# Editing a minibinder against a PRELI domain protein

The target is PRELI domain-containing protein 1, mitochondrial-like, from Lingula unguis.

Target sequence, possibly a single domain: MKYTSLTATFPYAWEDFIKAFWKMFPNPYNPQVVVEDVLERNIQDGKLYTKRILVKSFANFPKWVETLLRGATRTCVIEESIVDVENRTFVTYVRNITQTAVVVEERCTYKSSTTSNSETECDRQAWATSGLWGVAAALETVAMREFVKDTELTNKGLLLTLQTLHGRT

Starting binder: MDRLEEVRKELKKRFPKYFSDDDFDDNNYIYFSFYDKDGPVFSVEINGKKFTDKDFKVLEFLYNIFGDKR

Predicted structure:
Amino acid sequence: MKYTSLTATFPYAWEDFIKAFWKMFPNPYNPQVVVEDVLERNIQDGKLYTKRILVKSFANFPKWVETLLRGATRTCVIEESIVDVENRTFVTYVRNITQTAVVVEERCTYKSSTTSNSETECDRQAWATSGLWGVAAALETVAMREFVKDTELTNKGLLLTLQTLHGRT
Amino acid sequence: MDRLEEVRKELKKRFPKYFSDDDFDDNNYIYFSFYDKDGPVFSVEINGKKFTDKDFKVLEFLYNIFGDKR
Repeated sequence: MKYTSLTATFPYAWEDFIKAFWKMFPNPYNPQVVVEDVLERNIQDGKLYTKRILVKSFANFPKWVETLLRGATRTCVIEESIVDVENRTFVTYVRNITQTAVVVEERCTYKSSTTSNSETECDRQAWATSGLWGVAAALETVAMREFVKDTELTNKGLLLTLQTLHGRT
Repeated sequence: MDRLEEVRKELKKRFPKYFSDDDFDDNNYIYFSFYDKDGPVFSVEINGKKFTDKDFKVLEFLYNIFGDKR
């Protein structure tokens, strides 16, 4: 199992950030997201529950990984999330449901910065786990590396969307 | 008036551009979409009997994100 923790700060209020989060796809930084579809959305007890599916296409796996995946380049992930409007918190949990030779799990918390109401802090934790004998550690390392690259692109896409919604260039 | 009808009345008052598809409603649930000039924008399921002021704030939040602001 491999683990990482990443933090990011966006110079936008929490409500503006959440708006961008739901409107960001498609954008030029995230061409790998080929499908985004909301499966369920409901409101209970002051919270918004959303389940969506993302289909991601990845083209830059090492050759030995491509062989293990039998050339499959699309990964389906399920994202479950809770928006708590009263407490101004947004929590997401994401996992792949295909290409399960390695499973990458992600938990994010988005909340107002403790130092500024005009900033949003993201705390991201991720785990990569493989049970494939002989290659588990190498596959987990590759998966985690691709997760970090995808996170960087996602953050760029979010920032671009925030700039577009608020008229910044 | 039952709680479901009270919630529907309040929804129409607060969100006059929303629609409900009564064919999918049941004893407790309201399914509705927010619309703009180009058609449906967003859909959400609501438990009408358990729907509170906190839940209306969530709808207001969604309407601000996805609703027709023009």

All structures and binding effects described here come from computation rather than measurement.

## 1. V44W and K54R

This variant is predicted to bind far worse than the starting binder, which remains the working design. Originally, V44 on the binder's second strand rests against target R41, N42 and I43, while K54 on its second helix forms a salt bridge with target E86. Tryptophan may crowd the strand, but the variant cannot be placed reliably enough to tell.

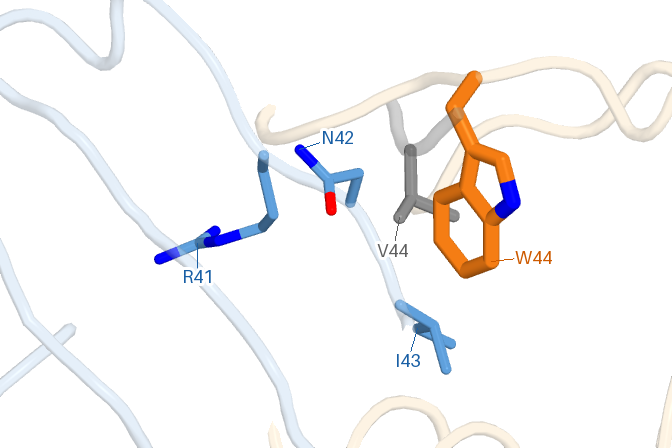
V44W near target R41, N42 and I43, with the old side chain gray, the new one orange and target residues blue. Here and below, any dashes link polar atoms that lie close in one sampled model; a bond that most other predictions lack is treated as absent in the text.

## 2. F51H and L62N

Together, F51H and L62N are predicted to impair binding severely and are dropped. The binder's loop residue F51 originally touches target I43, and helical L62 meets target L48. Polar replacements plausibly suit these hydrophobic partners poorly, although the new arrangement is uncertain.

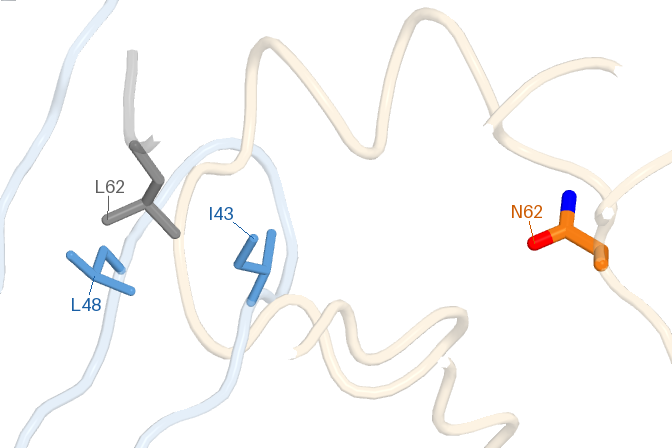
L62N near target I43 and L48, with the variant superimposed on the working design.

## 3. V44S and I65Y

These edits are predicted to destabilize the complex, so neither is kept. Serine trades valine's packing for a hydrogen bond to the backbone of target R41, and neighboring binder E45 loses its backbone hydrogen bonds to target R41 and I43. On the helix, tyrosine leans on target E15, where isoleucine leaned on K19. The disrupted strand pairing is a likely cost.

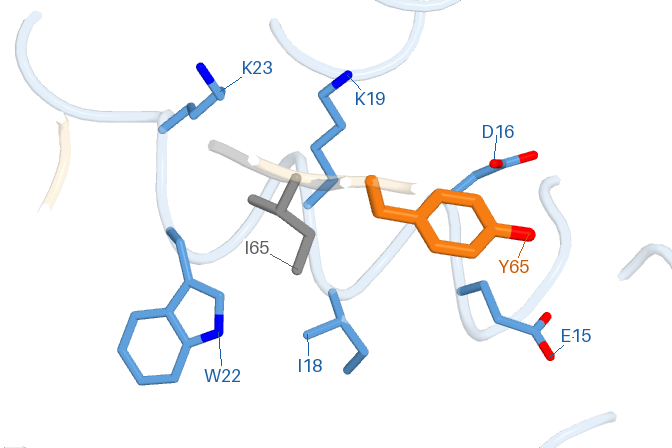
I65Y with target E15, K19 and K23 nearby.

## 4. E45D and D55R

Much worse binding is predicted for E45D with D55R, and both are discarded. In the working design, E45 pairs with the target strand, while helical D55 touches target I43 and hydrogen-bonds to the backbone of target D45 and G46. A long, positive arginine probably cannot reproduce those bonds, but the variant's position is unresolved.

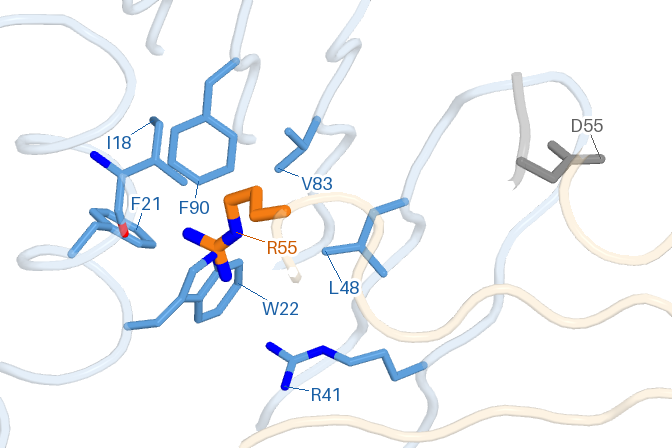
D55R superimposed on the working design, with target residues including W22, R41 and L48.

## 5. V58T and L62Y

The variant is predicted to bind worse and is set aside. Binder V58 nestles among target I43, G46, K47, L48 and V85. Threonine adds a hydrogen bond to the G46 backbone but packs against only I43 and G46, while binder Y62 still meets target L48. The new bond may not repay the lost hydrophobic contact.

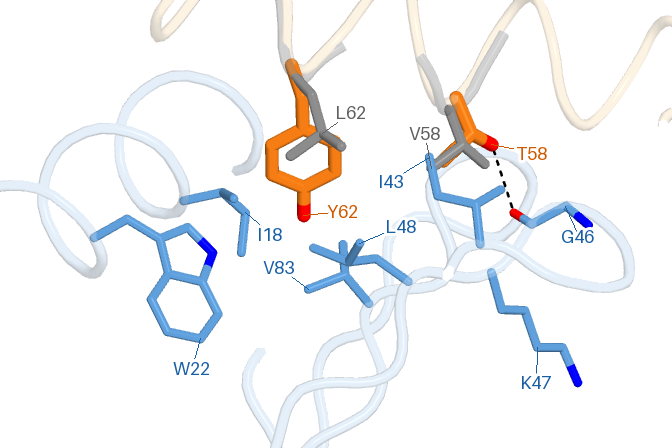
V58T and L62Y facing target I43, G46, K47 and L48.

## 6. K54Q, L59F, F61Q and F66Q

This set is predicted to destabilize the complex greatly, leaving the working design unchanged. Before editing, binder F61 covers target W14, E15, I18 and V85, and binder K54, L59 and F66 meet target E86, I43 and W22, respectively. Removing aromatic rings and a charge could explain the result, though no dependable arrangement emerges.

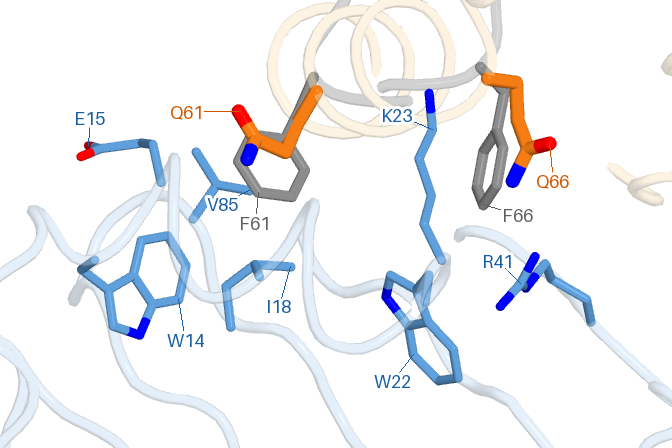
F61Q and F66Q with target W14, I18, W22 and V85.

## 7. F24I and P40T

F24I with P40T is predicted to improve binding, and this becomes the working design. Neither loop position 24 nor strand position 40 contacts the target consistently, before or after. Elsewhere, binder F42 gains target L48 and binder D55 gains target Q44, while binder V58 loses L48. The benefit may be indirect, through how the binder settles.

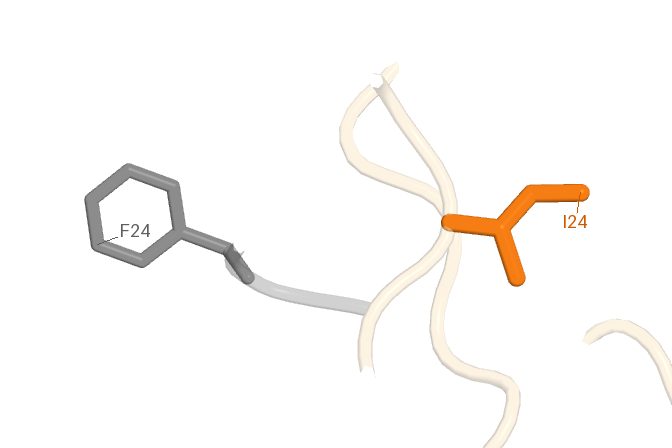
F24I with the earlier binder superimposed on the variant, and no target residue close enough to show.

## 8. I46V and F61E

The pair is predicted to impair binding and is not retained. Glutamate keeps only target V85 from the patch that binder F61 covered, and the shorter V46 on the strand just grazes target I43. A negative charge seems ill suited to a largely hydrophobic site beside target E15, although both edits may contribute.

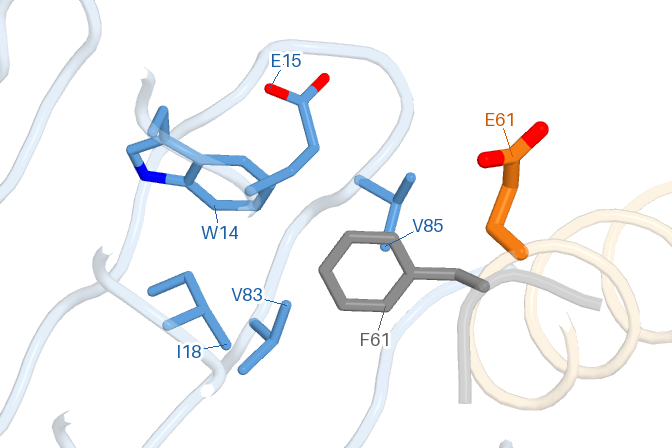
F61E beside target W14, E15, I18 and V85.

## 9. F42L and I46L

With these strand edits, the binder is predicted to bind worse, so the working design stands. Binder L46 still touches target I43, but L42 reaches only target R41, losing the ring's contact with L48. Phenylalanine's greater reach may matter here.

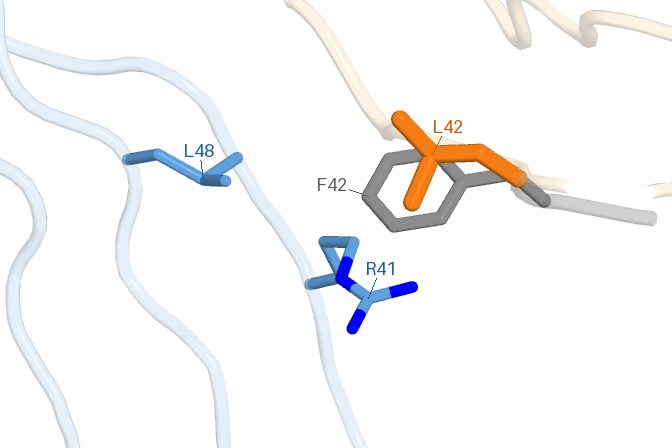
F42L near target R41 and L48.

## 10. S43Y and V44W

S43Y and V44W are predicted to destabilize the complex and are rejected. Binder S43 only brushes target R41, and tyrosine finds no lasting partner. Tryptophan retains target R41 and I43, but binder E45 loses its backbone pairing. That also happened in the V44S variant, suggesting that valine's size and branching help align the strands.

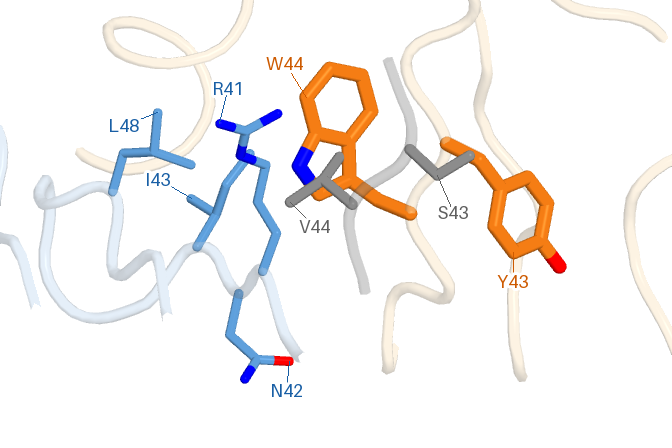
S43Y and V44W alongside target R41, N42, I43 and L48.

## 11. V58L and L62H

This variant is predicted to bind much worse and goes no further. Binder L58 keeps valine's partners and adds target L48, which H62 also touches, while binder D55 loses target Q44. These contacts hardly explain so large an effect, though burying a polar histidine could be costly.

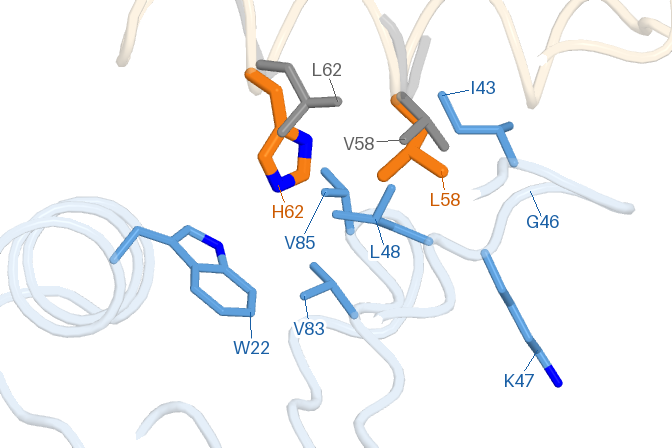
V58L and L62H among target I43, K47, L48 and V85.

## 12. F32I, E45Y, I46V and F51I

The combination is predicted to stabilize the complex and becomes the working design. Binder Y45 preserves the backbone pairing, lies along target E40, R41 and N42, and hydrogen-bonds to E40, which may have repelled the old glutamate. Binder V46 retains target I43, I51 lets it go, and position 32 stays off the interface. Binder D36 also gains a salt bridge to target K23, and binder F42 reaches target W22. No single edit can take the credit.

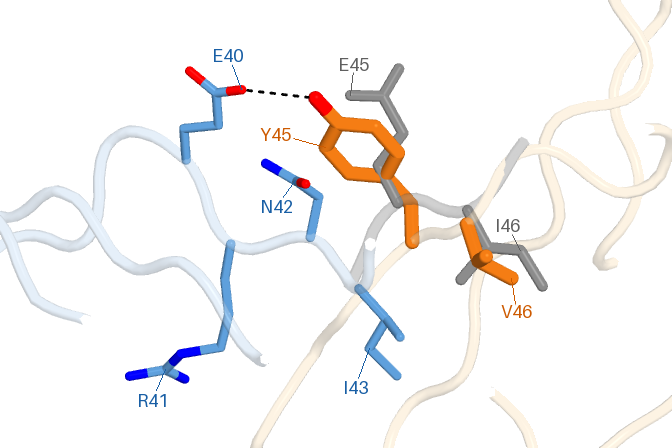
E45Y and I46V along target E40, R41, N42 and I43.

## 13. L4I and Y45T

Better binding is predicted for L4I with Y45T, and both enter the working design. Threonine gives up tyrosine's packing and its bond to target E40, but keeps the strand pairing and adds a hydrogen bond to the backbone of target R41. Its preference for strands may help. Position 4, in the binder's first helix, has no consistent target partner but could act through the fold.

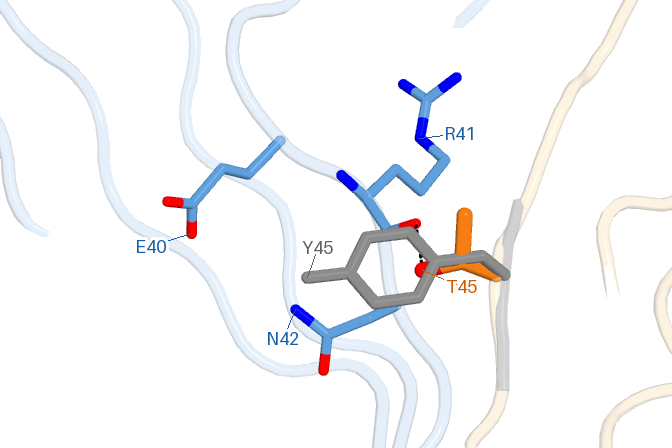
Y45T beside target E40, R41 and N42.

## 14. D23S and K37N

These edits are predicted to impair binding greatly and are discarded. Both lie in binder loops, with no persistent target contact before or after, so the contacts offer no explanation.

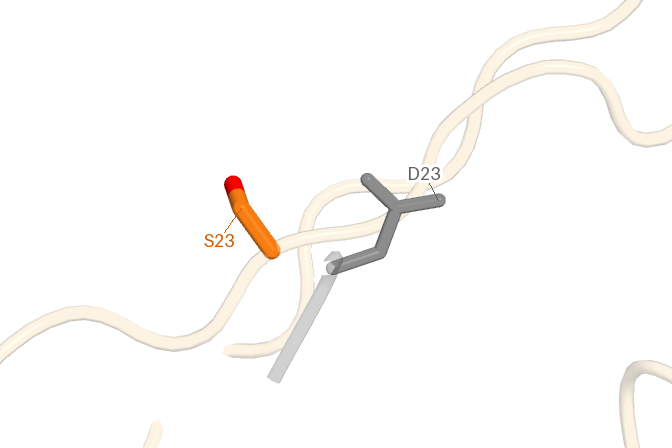
D23S, with no target residue near enough to draw.

## 15. S43P and R70Q

Predicted binding is essentially unchanged by S43P and R70Q, and neither is adopted. Proline, like serine, only skims target R41, and the binder's terminal residue has no stable partner in either form. That fits a peripheral role for both side chains.

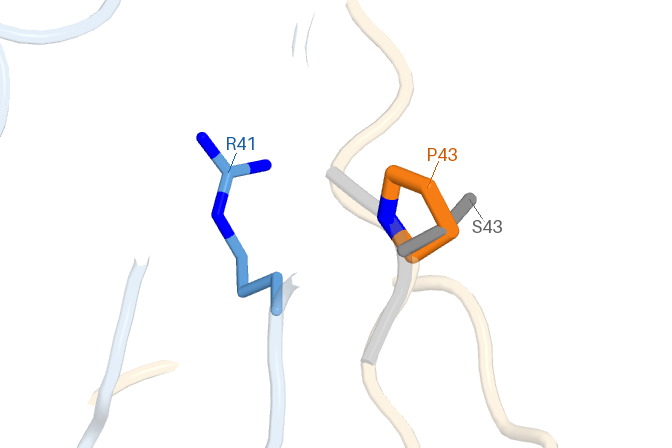
S43P next to target R41.

## 16. S43Q and I65D

The variant is predicted to bind worse, so it is dropped. Binder position 43 remains marginal. Aspartate at 65 keeps the backbone hydrogen bond and packing with target K19 but loses target I18, suggesting that hydrophobic contact matters more here than a negative charge near lysine.

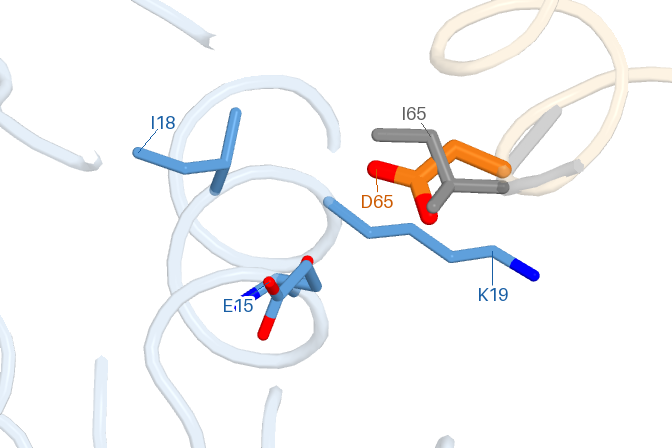
I65D near target E15, I18 and K19.

## 17. D36E and T40Q

Together these edits are predicted to destabilize the complex, and neither stays. In the working design, strand residues D36 and T40 both engage target K23. Glutamine preserves threonine's hydrogen bond, but glutamate moves the salt bridge to target K19. Shorter, less flexible side chains converging on K23 may fit better.

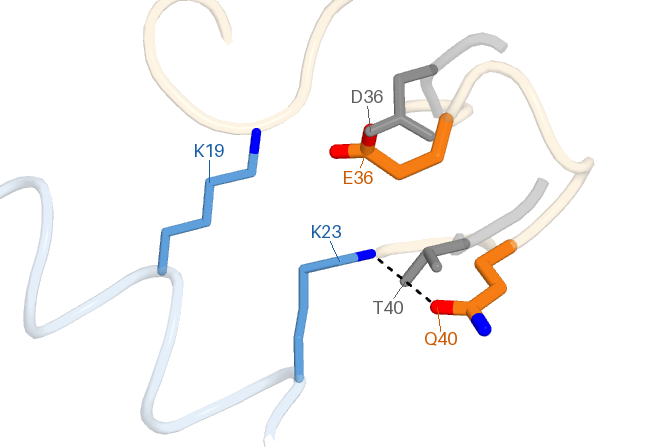
D36E and T40Q with target K19 and K23.

## 18. V46I and F66E

V46I with F66E is predicted to impair binding sharply and is not kept. Binder position 46 touches target I43 either way. Glutamate at 66 abandons target K19 and W22 for a salt bridge with R41, while binder F42 loses target W22 and L48, and binder D36 loses target K23. Disrupted aromatic packing is the likelier cause.

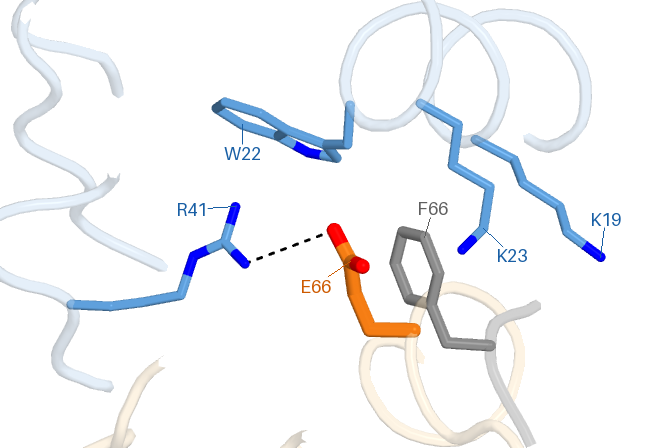
F66E among target K19, W22, K23 and R41.

## The resulting design

Variant 13 is the best overall and is predicted to bind far better than the start. It carries L4I, F24I, F32I, P40T, E45T, I46V and F51I.

Its sequence: MDRIEEVRKELKKRFPKYFSDDDIDDNNYIYISFYDKDGTVFSVTVNGKKITDKDFKVLEFLYNIFGDKR

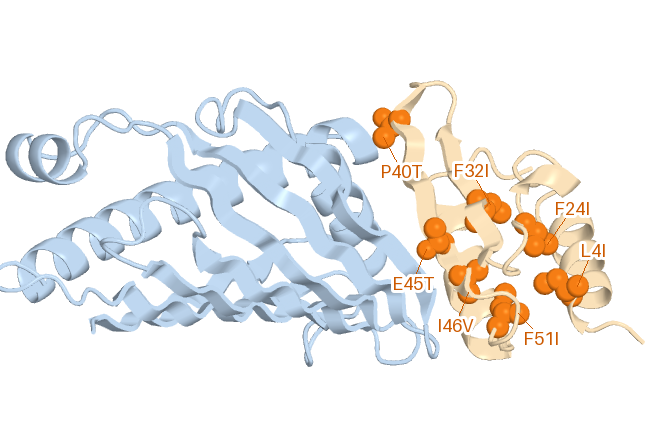
The whole complex, with the target pale blue, the binder pale orange and side chains that differ from the start as orange spheres.

## What this target wants

The predictions favor a binder strand whose backbone pairs with target R41 and I43 through position 45, ideally threonine among the residues tried, flanked by compact V44 and V46. Binder F42 supplies a ring that reaches target W22 and L48.

On the binder's helix, they favor aliphatic V58, L59 and L62 around target I43 and L48, I65 against target I18, and aromatic F61 and F66 against target W14 and W22. Polar contacts complete the modelled interface: binder D36 and T40 with target K23, binder K54 with target E86, and binder D55 with the target's loop backbone.

Because the edits came in groups, these preferences are inferences. They argue against polar replacements on the helix's hydrophobic face, serine or tryptophan at 44, longer side chains at 36 and 40 together, and trading aromatic packing for a salt bridge.